# Substitutions in a nanobody modelled against a Halococcus protein

Target, a carboxypeptidase regulatory-like domain-containing protein from Halococcus (possibly a single domain of it): MVLIIGHTAAADVAVSPTSKEAPVSDHPGQRSLDVEVSSDGEALDNTAVTIINDKTKDQVFSGFTDSAGQVNVTLPQGKYTVVAQGKSKQTNLNKDQTVGFELNGDERPKG

Starting nanobody (VHH): EVQLVESGGGLVQAGGSLRLSCVASGITIKGNAMAWYRQPPGNERDWVATIINDRTNYADSVKGRFTVSRDNAKNTLYLQMNSLEPEDTATYYCWDFRYIIWGQGTLVTVSS

The two are predicted to dock like this:
């Protein structure tokens, strides 16, 4: 019998769990990092947030908070610095993390 | 050593225009999130504008009058200020989100 092992074996293999592609948000080793920005207990939208990989110093995210005062990203495990309007905080994203900023008058983006 | 140095401030009459520069040294600003703040005399430092790549955001008090921009080849952040009002009188500072650093400031005085 001529052996033609087709893609059916690969397609049927529920155990093809070893396909470790790129470090994208849906892969093992990815963690959720939620950033929340507020002032006087009120969520601050349109507030700039950056996230820096502490090892590489790369700016891996930059953007503005949404209407709930949040930025939500998925990143590889590692240490990161989160920066929001004159403040910064480090976090170890070895598990899902939330980093919060309470800005005062000299840090608020509202004019 | 990383430095941000602002310049271009001065005395201007209401309705006038100024362009501020923030020259970075010791770093490259390309791709960095950066912002302008201002501190009116006797007051706290207020946010003015932010640039992230090509996205910009402005305080309500300056929208339509101020424009932040960047020249990566000159490693310089700009603030174009038009239709200046006496309430725009302040020391203006630039800020780099990546290096977490302030400039030294440049004074803008808008007279009636």
């Amino acid at each position: 019998m001529v052996l033609i092992i087709g893609h059916t074996a690969a397609a049927d293999v529920a155990v093809s769990p070893t396909s470790k592609e790129a470090p994208v948000s849906d892969h093992p080793g990815q963690r959720s990092l939620d950033v929340e920005v507020s002032s006087d207990g009120e969520a601050l939208d349109n507030t700039a947030v950056t996230i820096i990989n502490d090892k590489t110093k790369d700016q891996v995210f930059s953007g503005f908070t949404d209407s709930a005062g949040q930025v939500n990203v998925t990143l590889p495990q590692g240490k990161y610095t989160v920066v929001a309007q004159g403040k910064s905080k480090q976090t170890n994203l070895n598990k899902d993390q939330t980093v919060g900023f309470e800005l005062n008058g000299d840090e608020r983006p509202k004019g | 050593e990383v430095q941000l140095v602002e310049s271009g401030g001065g005395l201007v009459q209401a309705g006038g225009s100024l362009r501020l520069s923030c020259v970075a040294s010791g770093i490259t600003i390309k791709g960095n999130a950066m912002a302008w703040y201002r501190q009116p005399p006797g007051n706290e430092r207020d946010w003015v504008a932010t640039i992230i790549n090509d996205r910009t955001n402005y305080a309500d008090s300056v929208k339509g009058r101020f424009t932040v921009s960047r020249d990566n080849a000159k490693n310089t952040l700009y603030l174009q200020m038009n239709s200046l009002e006496p309430e725009d009188t302040a020391t203006y500072y630039c800020w780099d989100f990546r290096y977490i650093i302030w400039g030294q400031g440049t004074l803008v005085t808008v007279s009636s």

The site spans target strand residues N46 to T50, I52, S62 to F64 and V83, together with target loop residues K57 to Q59, Q85 and G86. The nanobody meets it with all three CDRs and part of its framework. Numbering runs sequentially along each chain rather than following an antibody scheme, and residues belong to the binder unless labelled as the target's.

All structures and binding outcomes here are predicted, and none is measured. Each trial is compared with the parent, the best design up to that point.

## Trial 1: F97T

With F97T, predicted binding drops sharply. In CDR3, F97 rests against target A48, T50, V83, A84 and Q85, whereas the variant has no reliable pose. Threonine is probably too small and polar to cover this largely nonpolar patch.

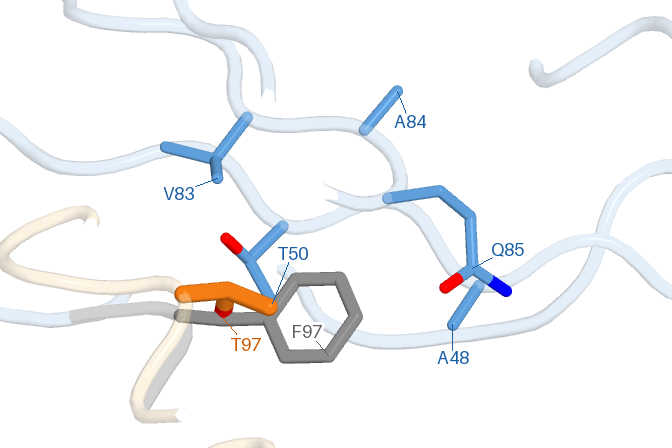
F97T is overlaid on the parent's pose near target A48, T50, V83, A84 and Q85, with the old side chain gray, the new one orange and target residues blue. The close-ups each come from a single predicted structure, whose polar contacts are dashed; the text counts only contacts that most of the models share.

## Trial 2: N32G

Once N32G is made, the modelled interaction is severely undermined. N32 in CDR1 only grazes target Q59, so lost contact hardly explains why the variant cannot be placed with confidence. Glycine may loosen a loop whose neighbouring residues, G31 and A33, hydrogen-bond to target Q59 through their backbones.

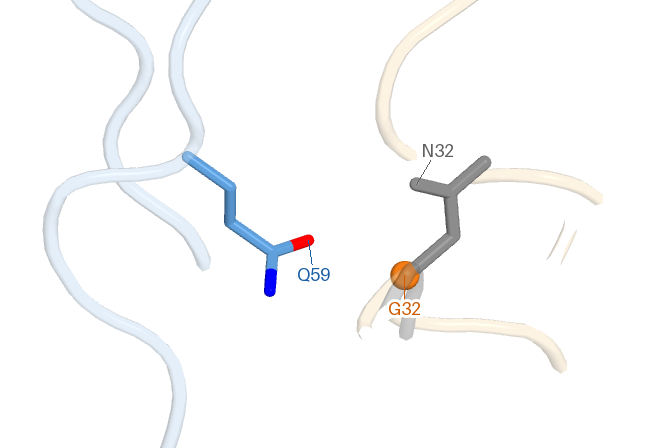
N32G is overlaid on the parent's pose beside target Q59.

## Trial 3: N32D

The N32D variant's predicted affinity is higher than the parent's. Aspartate keeps the size of asparagine, adds a negative charge and has the same marginal contact with target Q59. Elsewhere, framework W47 gains packing on target Q85, while R98 loses its packing on target I52. These contacts offer no clear reason for the gain. N32D is carried forward.

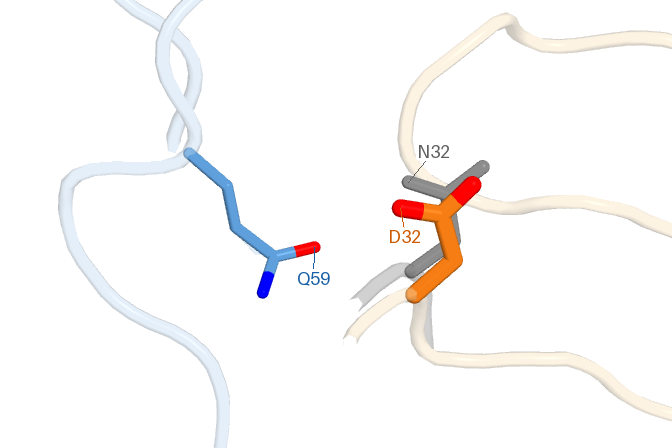
N32D is shown beside target Q59.

## Trial 4: N57D

The N57D mutant looks like a large step backward in the prediction. N57 in CDR2 hydrogen-bonds to the backbone of target N46 and lies against target F64, and the variant finds no convincing pose. Aspartate lacks the amide's hydrogen-bond donor and is costlier to bury, which may matter in this parent's binding geometry.

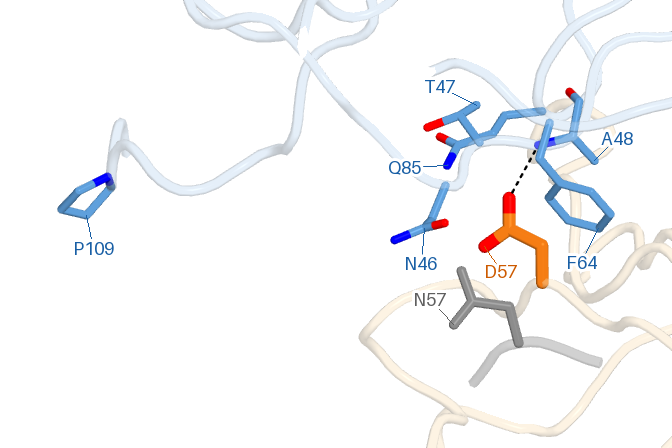
N57D is shown with target N46, T47, A48, F64, Q85 and P109.

## Trial 5: A33I+R98Y

Given A33I+R98Y, computed binding falls steeply. In this parent, A33 in CDR1 lightly touches target T50, Q59 and S62, and R98 in CDR3 brushes target I52, K57 and Q59. The variant's placement is uncertain. Isoleucine could crowd the interface, and tyrosine removes a flexible positive charge, but this trial cannot separate the two effects.

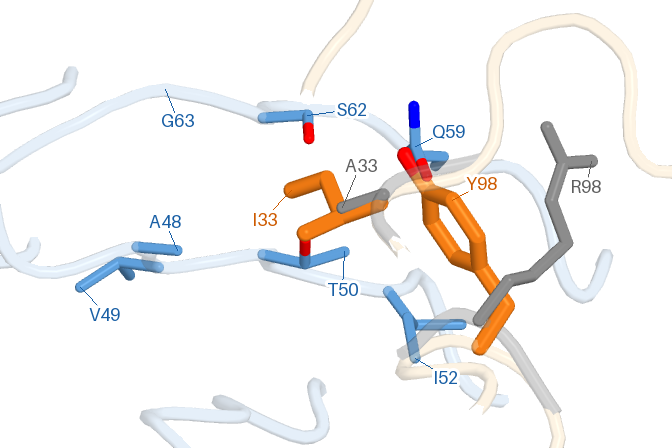
A33I+R98Y is overlaid on the parent's pose near target A48, V49, T50, I52, Q59, S62 and G63.

## Trial 6: W95Q+F97I

With W95Q+F97I in place, the predicted interaction is strengthened. In CDR3, W95 lies against target G86, whereas Q95 has no persistent contact. I97 retains target T50 and V83 from the broader footprint of F97.

The pose shifts. The A33 backbone regains its hydrogen bond to target Q59, W47 reaches target G86, and N57 gains a hydrogen bond to the backbone of target A48. Y37 loses a hydrogen bond to the backbone of target G86, and I100 leaves target V83. Removing two bulky rings may let the nanobody settle more favourably while position 97 stays hydrophobic. Neither substitution can be credited alone, and both are carried forward.

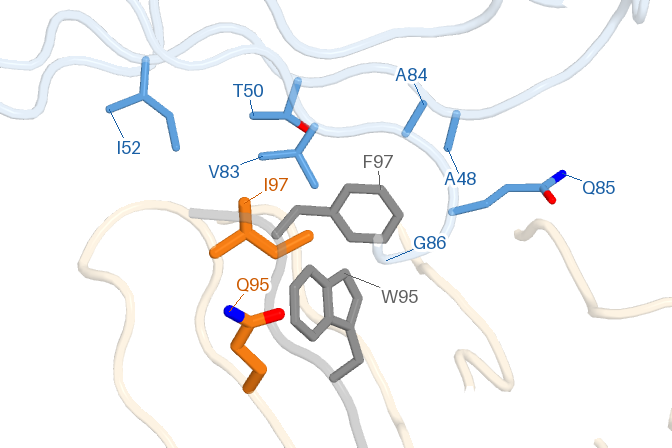
W95Q+F97I is shown with target A48, T50, I52, V83, A84, Q85 and G86.

## Trial 7: T56Y+I100S

The T56Y+I100S variant's expected affinity is far lower than the parent's. T56 in CDR2 only skims target F64, and I100 in CDR3 now has no lasting target contact, yet no dependable pose emerges. The contacts do not explain this, although either substitution might disturb its own loop.

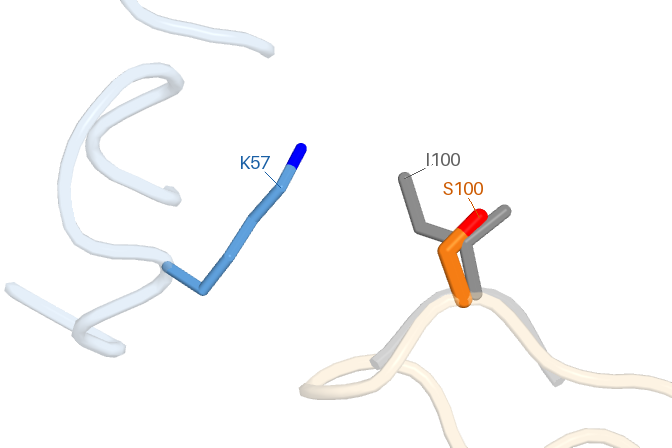
I100S is overlaid on the parent's pose near target K57.

## Trial 8: A59G+I97L

In the model, A59G+I97L looks like a major setback. A59 in CDR2 makes no consistent target contact, while I97 sits on target T50 and V83. The variant is not confidently placed. Leucine remains hydrophobic but branches differently and may fit the patch less well, or glycine may make the backbone too mobile.

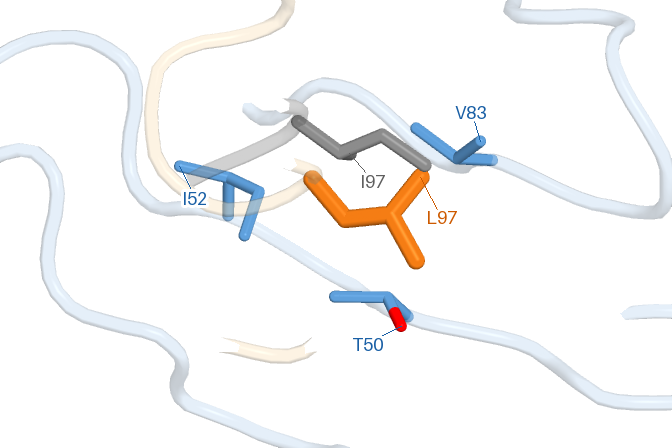
I97L is shown with target T50, I52 and V83.

## Trial 9: N57D

Given N57D on the current parent, predicted binding rises. N57 hydrogen-bonds to the backbones of target N46 and A48 and packs against target T47 and A48. After a shift in pose, D57 keeps only the hydrogen bond and packing with target A48, whose backbone NH is a plausible donor for a carboxylate.

The same substitution fares badly in trial 4, whose parent differs only in lacking W95Q+F97I. That pair apparently positions residue 57 where aspartate is useful. N57D is carried forward.

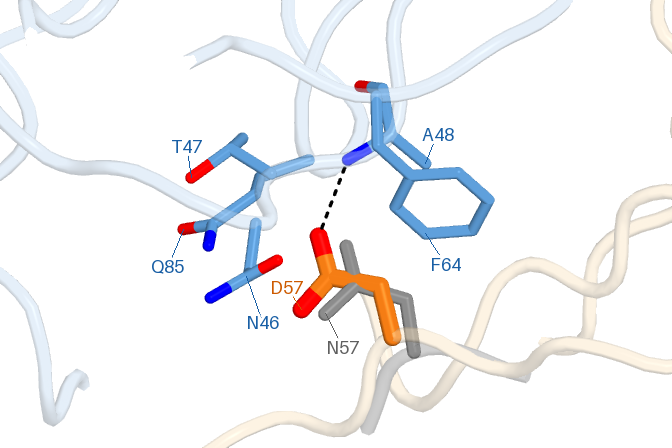
N57D is shown with target N46, T47, A48, F64 and Q85.

## Trial 10: R55Y

Once R55Y is made, the computed interaction is greatly weakened. R55 in CDR2 hydrogen-bonds to target N46 while lying against target F64, and the variant yields no trustworthy pose. Tyrosine offers a ring and a hydroxyl, but is probably too rigid to reproduce both contacts.

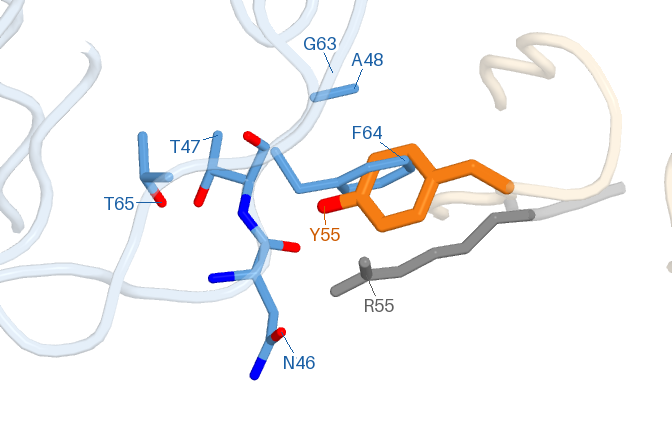
R55Y is overlaid on the parent's pose near target N46, T47, A48, G63, F64 and T65.

## Trial 11: R55L

The R55L variant's predicted affinity is lower than the parent's. Leucine preserves the packing on target F64 but cannot form arginine's hydrogen bond to target N46. This suggests that nonpolar contact supplies only part of what position 55 contributes.

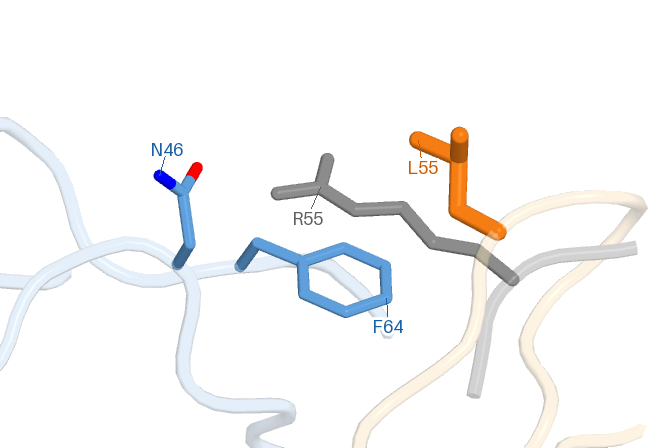
R55L is shown with target N46 and F64.

## Trial 12: G31M

The G31M mutant is predicted to be a large step backward. G31 in CDR1 hydrogen-bonds to target Q59 through its backbone, and the variant's binding mode is unresolved. Methionine has the same backbone groups, so the cause may be a loop conformation that glycine adopts more easily.

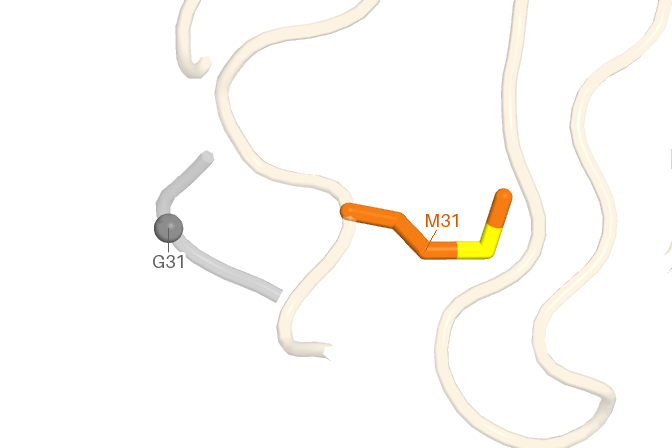
G31M is overlaid on the parent's pose, with no target residue near enough to be drawn.

## Trial 13: R55S

With R55S, modelled binding drops markedly. Serine still contacts target F64, but the hydrogen bond to target N46 disappears, as does the G31 backbone bond to target Q59. Serine is probably too short to reach target N46, and it offers less nonpolar surface than leucine, consistent with its larger penalty.

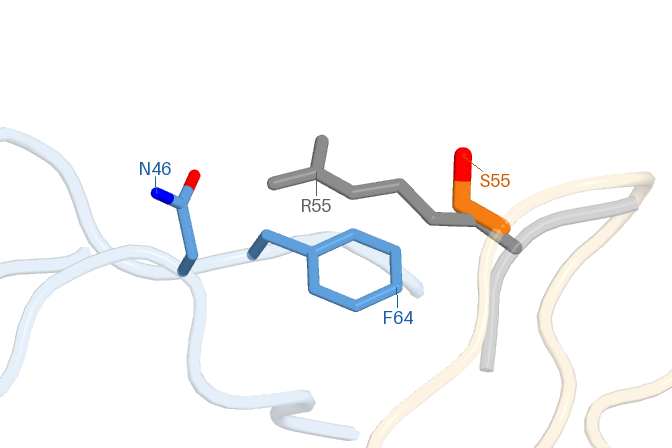
R55S is shown with target N46 and F64.

## Trial 14: I52Q+T56I

After I52Q+T56I, the predicted interaction is badly undermined. In CDR2, I52 nestles against target A48, S62, G63 and F64, while T56 is peripheral to target F64. No credible pose remains. Placing a polar amide on this compact packing surface is the likelier cause, although neither substitution is tested alone.

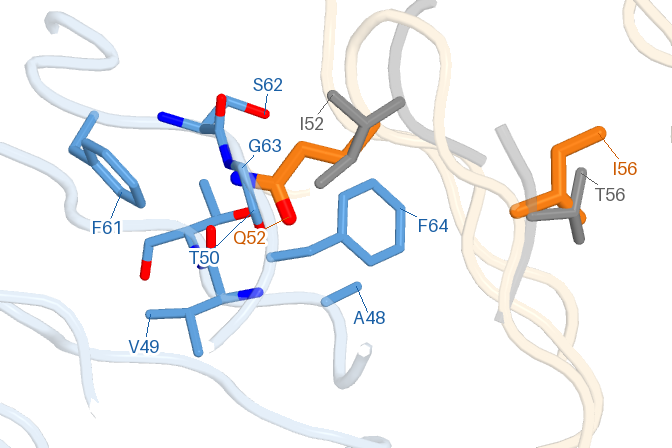
I52Q+T56I is overlaid on the parent's pose near target A48 to T50 and F61 to F64.

## Trial 15: D57G+I100M

The D57G+I100M variant's computed affinity is much lower than the parent's. G57 gives up the hydrogen bond and packing of D57 at target A48 and merely brushes target F64. M100 reaches target V83, which I100 does not, but the pose shifts and W47 loses target G86. The new methionine contact apparently fails to offset these losses.

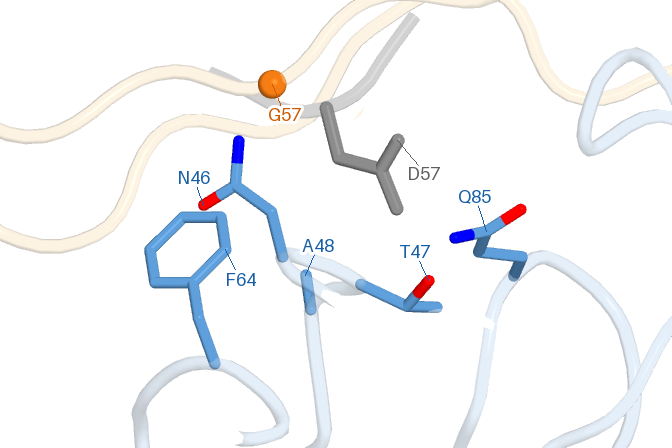
D57G is shown with target N46, T47, A48, F64 and Q85.

## Trial 16: T56V+Y99M

The T56V+Y99M mutant looks about level with the parent in predicted binding. Valine resembles threonine in shape and likewise only grazes target F64, and neither tyrosine nor methionine at CDR3 position 99 holds a target contact. D57 gains packing on target T47 without evident benefit. The pair is not carried forward.

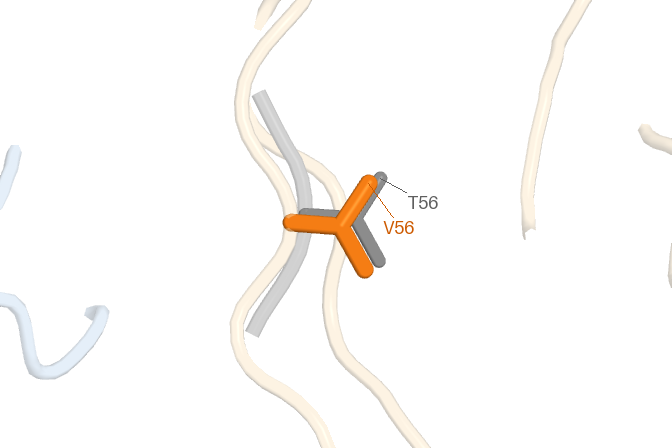
T56V is shown, with no target residue near enough to be drawn.

## Trial 17: R55W

Given R55W, predicted binding falls sharply. Tryptophan lies against target F64 but lacks arginine's hydrogen bond to target N46. The pose shifts, with T50 and D57 losing their packing on target A48 and I52 losing target G63. The bulky indole seems to displace the rest of CDR2.

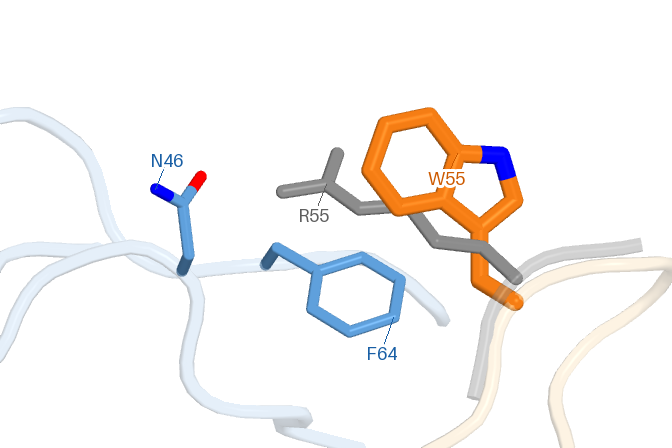
R55W is shown with target N46 and F64.

## Trial 18: R98Y

Once R98Y is made, the modelled interaction is severely weakened. In this parent, R98 hydrogen-bonds to the backbone of target K57, forms a salt bridge with target D58 and rests against target Q59. The variant has no reliable pose. Neutral tyrosine cannot form the salt bridge and probably matches this polar loop poorly.

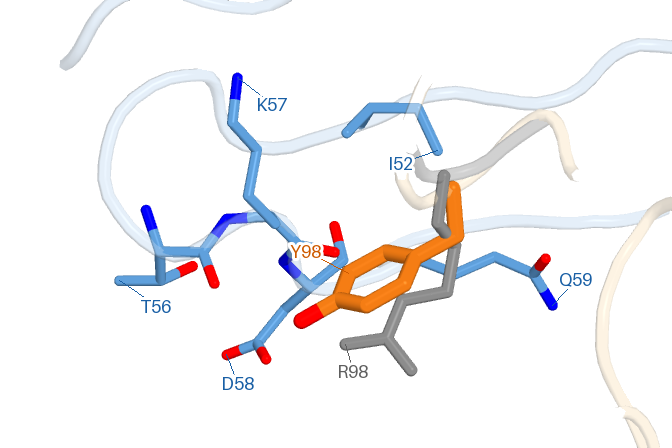
R98Y is overlaid on the parent's pose near target I52 and T56 to Q59.

## Final design and what the target favours

The best design comes from trial 9 and carries N32D+N57D+W95Q+F97I. Its modelled interface is confident, and it is predicted to bind far better than the starting nanobody.

Final sequence: EVQLVESGGGLVQAGGSLRLSCVASGITIKGDAMAWYRQPPGNERDWVATIINDRTDYADSVKGRFTVSRDNAKNTLYLQMNSLEPEDTATYYCQDIRYIIWGQGTLVTVSS

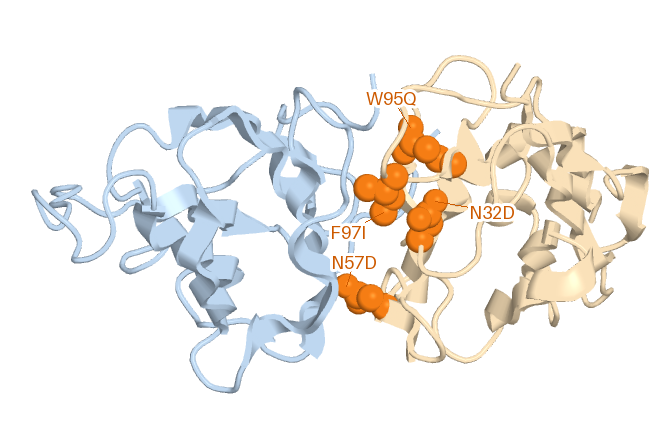
The final complex is shown with the target pale blue, the binder pale orange and side chains that differ from the start as orange spheres.

The predictions favour compact hydrophobic side chains against the target's strands: I52 on target A48 and S62 to F64, and I97, introduced together with Q95, on target T50 and V83. T50 adds packing on target A48, and framework Y37 and W47 cover target G86.

Arginine is preferred at position 55, where it engages both target N46 and F64, and at position 98, where it pairs with target D58. Aspartate at 57 suits the backbone of target A48, but is favoured only once W95Q+F97I is present. In CDR1, the preferred sequence is G31, D32 and A33, with backbone hydrogen bonds from 31 and 33 to target Q59.

The predictions disfavour methionine at 31, glycine at 32, threonine at 97, tyrosine at 98 and every replacement tried for R55. Positions 56 and 99 tolerate T56V+Y99M, but marginal contact elsewhere does not make a residue safe to change.